Engineer: The target is a DUF1292 domain-containing protein from the Bacillus cereus group.

Target sequence: MRFDYLEIGKKYCIEITDVDGNEEEIYGIYEGVVEHNPKSIGYSFKIDGHSCAFNEEEIDDIDFAE

Starting minibinder: NHFANLAALGGKPLSPTERFVVYFNAKFMLKIIEEDRDAGRISPEVYEERRSVLEQVLAAAKPQPVLKPSKEAREILESLLQ

Analyst: Nothing here is measured in a lab; the structures and the effect of each mutation are computed predictions.

Engineer: Binder N5 grazes target H50 and S51, while binder K27 forms a salt bridge with target E58. With N5L and K27F, would binding suffer?

Analyst: Yes, predicted binding suffers greatly, and no reliable pose emerges. Phenylalanine cannot pair with the acidic E58, a plausible cause, though N5L may contribute.

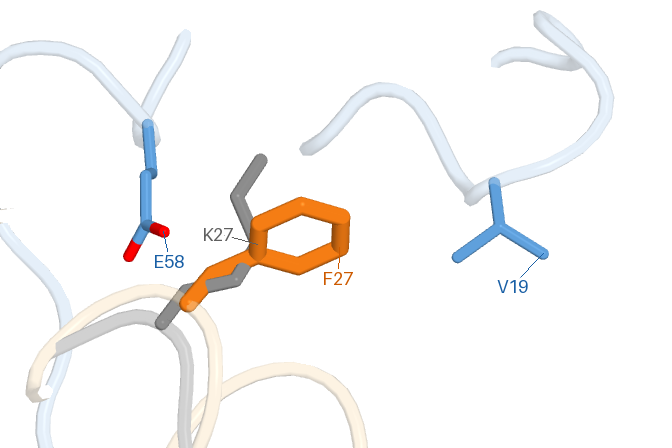
K27F beside target V19 and E58, with the old side chain gray, the new one orange and target residues blue. In every panel, a dashed line is a polar contact in that particular model; the text goes by what most predictions agree on, which may be fewer bonds.

Engineer: Binder F28 lies against target V34, I41, G42 and A53, and binder I32 against target H36. How would you categorise F28N with I32L?

Analyst: As strongly affinity-reducing in the prediction, with no clear placement on the target. Small, polar asparagine is probably a poor cover for that largely nonpolar patch.

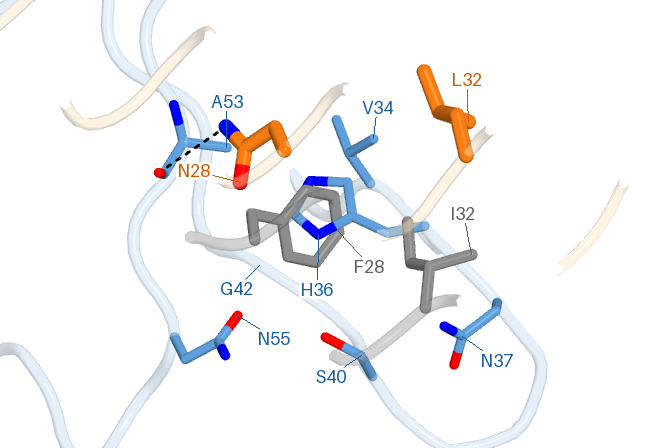
F28N and I32L near target V34, H36, G42 and A53.

Engineer: Does V21T with I32H damage the interface? Binder V21 touches target H50 and C52, and I32 meets target H36.

Analyst: Yes, binding is expected to suffer badly, and the pose is uncertain. Both mutations add polarity at packing positions, so either could be responsible.

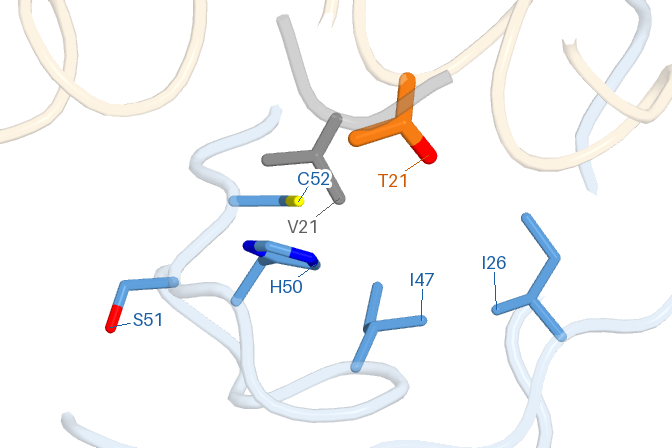
V21T near target I47, H50 and C52.

Engineer: Binder N25 hydrogen-bonds to the backbone of target S51 and A53, beside the patch under binder F28. With N25I and F28L, is binding tightened or loosened?

Analyst: Much loosened, by the look of the prediction, which leaves the contacts unresolved. Isoleucine's side chain cannot hydrogen-bond to that target strand, and leucine may cover less of the patch.

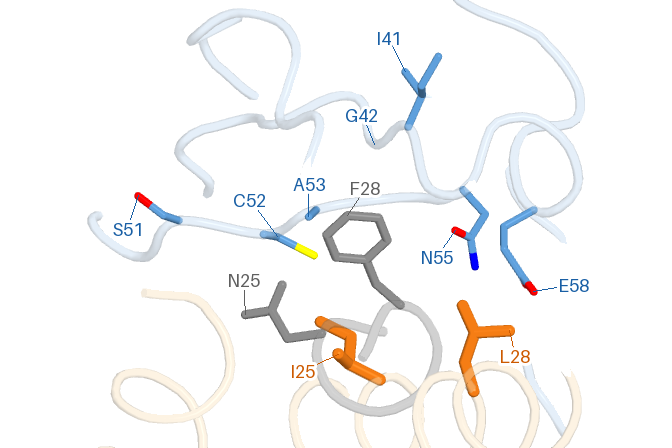
N25I and F28L overlaid on the earlier pose, near target I41, G42, S51 and A53.

Engineer: Binder F20 rests on target I16, I26 and F54, and F28 on the patch around target V34. Is the F20R, F28E variant stronger or weaker than the best design so far?

Analyst: Far weaker, as modelled, with no dependable complex. Putting charges against two hydrophobic surfaces is the likely cost.

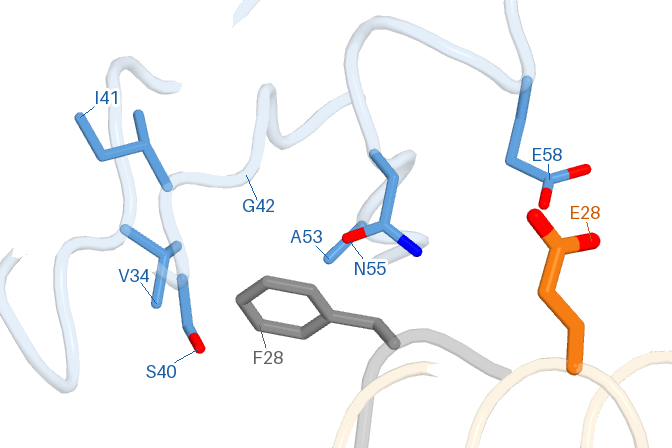
F28E overlaid on the earlier pose, near target V34, I41 and A53.

Engineer: Binder F24 contacts target I16, F54 and E58, and its neighbour N25 holds the target backbone. Is F24L with N25A a gain, a loss or neutral?

Analyst: A large predicted loss, without a trustworthy pose. Alanine removes the side-chain hydrogen bonds and leucine the aromatic ring; their effects cannot be separated here.

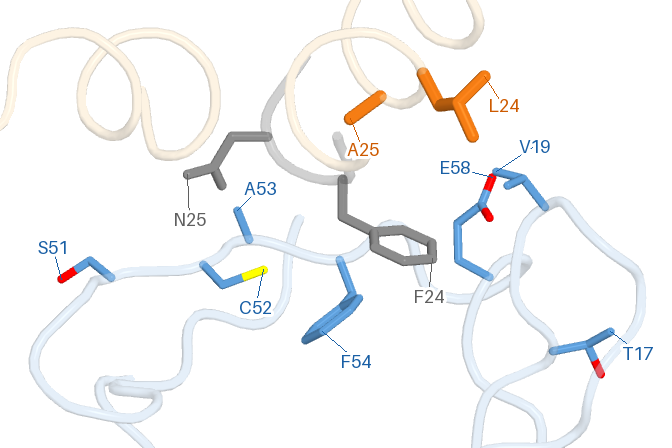
F24L and N25A overlaid on the earlier pose, near target S51, A53, F54 and E58.

Engineer: Binder K31 makes a salt bridge with target E57, and binder D36 a hydrogen bond with target N37. Would binding suffer with K31D and D36N?

Analyst: No, it is predicted to hold steady, and the starting design stays. D31 hydrogen-bonds to target N55, while N36 has no lasting partner. Binder F28 trades target I41 for F54 and N55, and binder K27 and E35 lose some packing. The two original polar links appear replaceable.

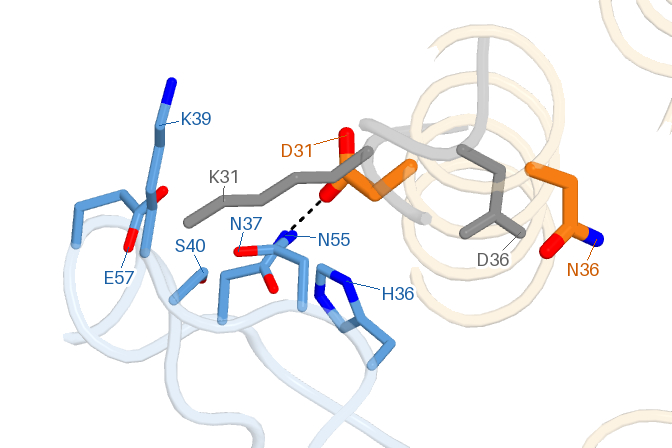
K31D and D36N near target N37, N55 and E57.

Engineer: Binder A7, in a loop, has no stable target contact, while F20 touches target I16, I26 and F54. Which category fits A7S with F20I?

Analyst: Affinity-enhancing, as computed, so both carry forward. I20 keeps target I16 and I26 but not F54, and S7 stays unengaged. A branched hydrophobe may fit those strands better, though the contacts don't establish why, and A7S could matter.

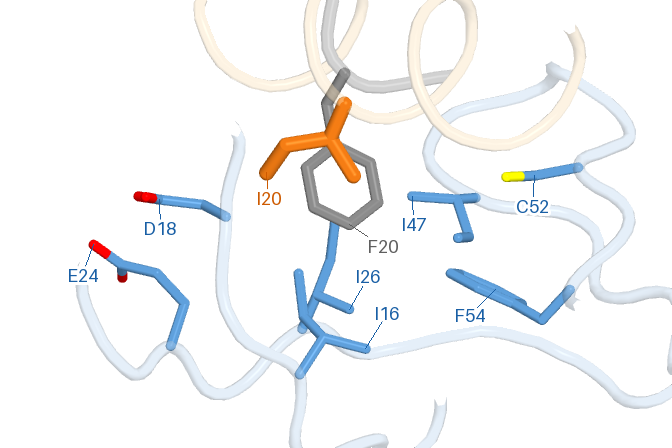
F20I among target I16, I26 and F54.

Engineer: Does E18I with I20R harm that new interface? Binder E18 leans on target H50, and I20 on target I16 and I26.

Analyst: Yes, predicted binding falls. I18 still touches H50, but R20 swaps its packing for a salt bridge with target E24. Binder V21 also loses target H50, and binder P63 loses target D20. The charge pair probably fails to repay the lost packing.

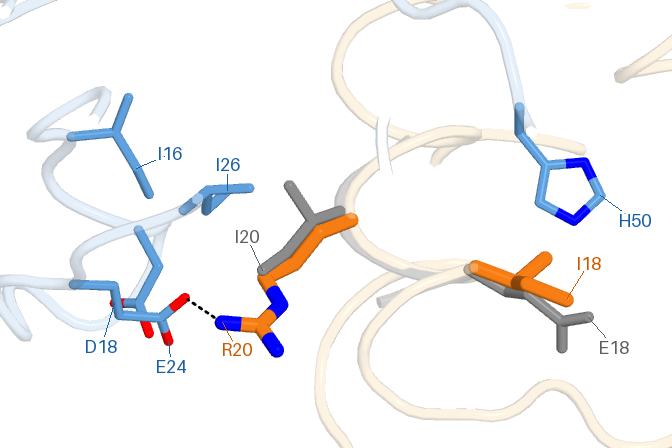
E18I and I20R near target I16, E24, I26 and H50.

Engineer: Binder N1 only brushes target S51, and D36 hydrogen-bonds to target N37. Do N1D and D36Y tighten or loosen binding?

Analyst: Seemingly neither, in the prediction, and they are not kept. Neither new residue holds a target contact. Binder F28 again shifts from target I41 to F54 and N55, and binder E35 leaves target K39. The bond from D36 again looks dispensable.

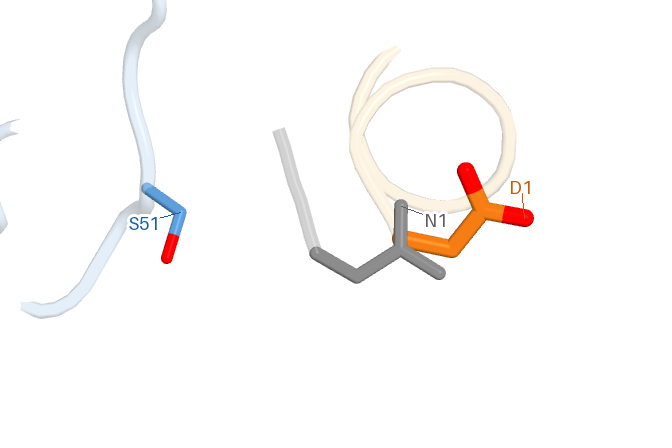
N1D beside target S51.

Engineer: Binder N25 bonds to the backbone of target S51 and A53 and touches C52; I32 sits against target H36. Is the N25K, I32F variant stronger or weaker than the best design so far?

Analyst: Much weaker by prediction, with no settled binding mode. Lysine is longer and its side chain cannot accept hydrogen bonds, so it probably suits the strand poorly. The bulkier F32 may also interfere.

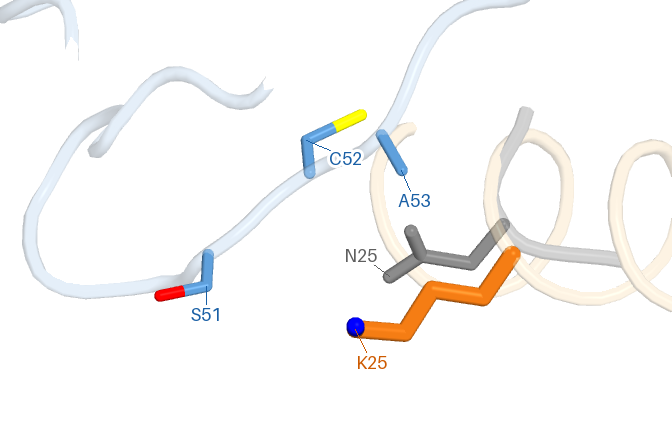
N25K overlaid on the earlier pose, beside target S51, C52 and A53.

Engineer: Binder E18 contacts target H50, and K31 pairs with target E57. How would you label E18T with K31T: gain, loss or neutral?

Analyst: A predicted loss. T18 hardly reaches H50, T31 exchanges the salt bridge for a backbone hydrogen bond with target S40, and binder I32 also picks up S40. Since an earlier variant tolerates losing that bridge, thinner packing on H50 may matter more.

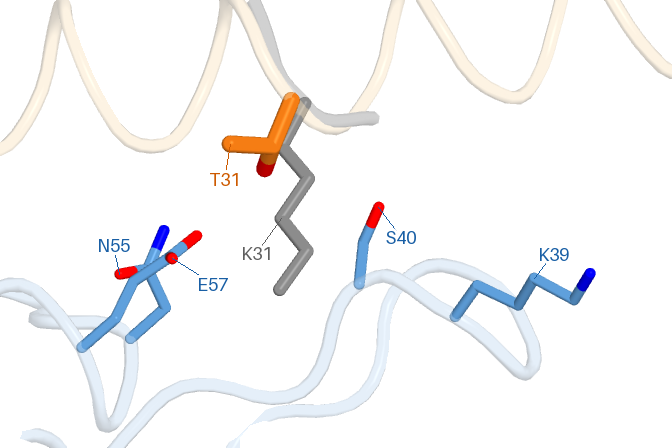
K31T near target S40, N55 and E57.

Engineer: In the binder's loops, K12 has no regular target partner and P63 touches target D20. Would K12A with P63G hurt binding?

Analyst: No, predicted binding improves greatly, and both carry forward. Neither new residue stays in contact with the target, but binder R19 gains a salt bridge with target D20, and binder L81 gains packing and a backbone hydrogen bond with target H50. Replacing rigid proline with glycine may let the binder settle differently, although neither mutation is tested alone.

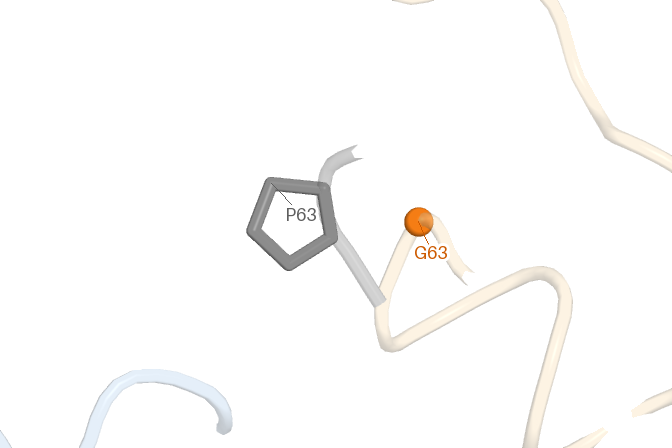
P63G, with the old binder overlaid on the new pose.

Engineer: Binder R19 now pairs with target D20, and E35 rests against target K39. How do you categorise R19E with E35P?

Analyst: Affinity-reducing, as modelled. Both contacts disappear, and binder F28 loses target S40 and I41, though binder H2 gains target V19 and D20. Glutamate probably repels D20, and proline may distort the binder's first helix.

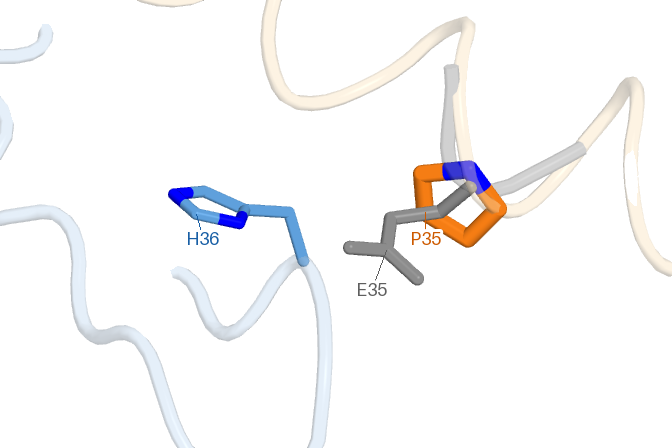
E35P near target H36, with the old binder overlaid on the new pose.

Engineer: Binder N25 holds the target strand from S51 to A53, while A61, in the second helix, skims target V19. Does N25F with A61W damage the interface?

Analyst: Yes, severely in the prediction, which gives no credible pose. Phenylalanine likely crowds the strand without replacing the hydrogen bonds, and tryptophan's bulk could add to the harm.

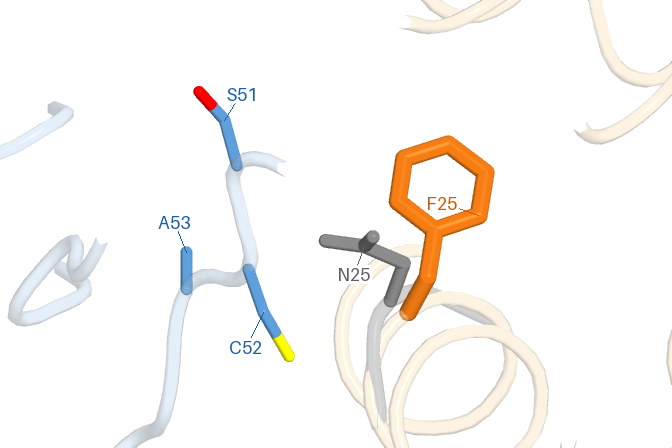
N25F beside target S51, C52 and A53.

Engineer: Binder F24 lies on target I16, F54 and E58, and I32 on target H36. With F24V and I32S, is binding tighter or looser?

Analyst: Far looser, as computed. V24 touches target C52 and F54 but gives up I16 and E58, while S32 keeps H36. Binder V21 moves from target C52 to I47, binder R19 loses its salt bridge, and binder K27 loses its packing against E58. Valine seems too small to span the ring's site, though I32S may share the blame.

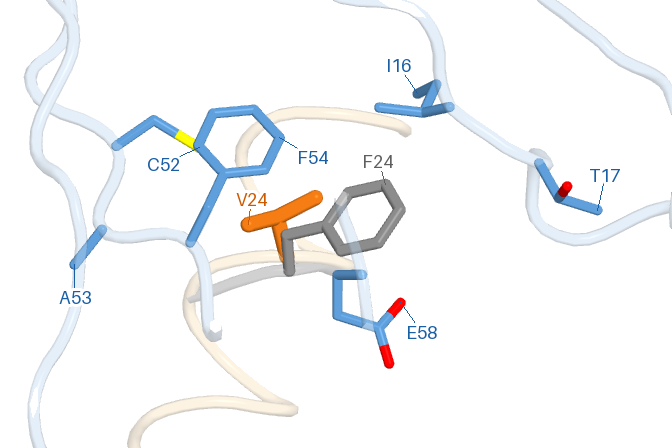
F24V near target I16, C52, F54 and E58.

Engineer: Which design is best overall?

Analyst: The one carrying A7S, K12A, F20I and P63G, predicted to bind far better than the start, with a confidently modelled interface.

Final sequence: NHFANLSALGGAPLSPTERIVVYFNAKFMLKIIEEDRDAGRISPEVYEERRSVLEQVLAAAKGQPVLKPSKEAREILESLLQ

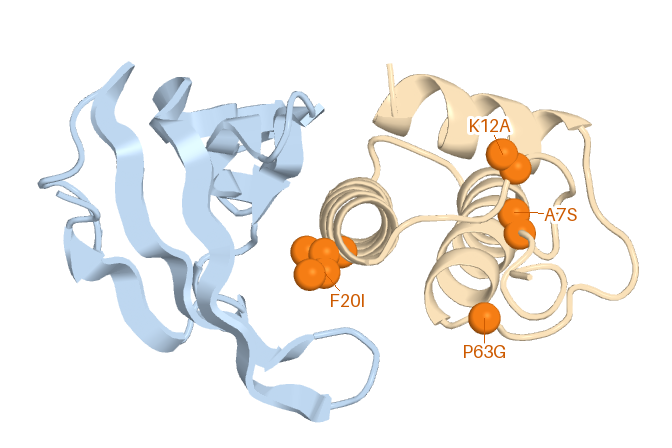
The final complex, with the target pale blue, the binder pale orange and the side chains changed from the start as orange spheres.

Engineer: What does this target want from a binder?

Analyst: The predictions favor a helix with a hydrophobic face: binder I20 on target I26, V21 on target H50 and C52, aromatic F24 on target I16 and F54, aromatic F28 on the patch around target V34 and A53, and I32 on target H36. Within that face, they favor asparagine at 25, bonded to the backbone of target S51 and A53.

Around it, they favor positive binder residues R19 and K27 facing target D20 and E58, with binder L81 reaching target H50. The R19 and L81 contacts arrive with alanine at 12 and glycine at 63, so loops deserve attention too. Binder position 36 looks tolerant, and 31 may be.

They disfavor replacing N25, shrinking F24 or F28, placing charge at 20 or 28, adding polarity at 21, reversing the charge at 19 and putting proline at 35. Every variant pairs two mutations, so each of these single-position preferences remains an inference.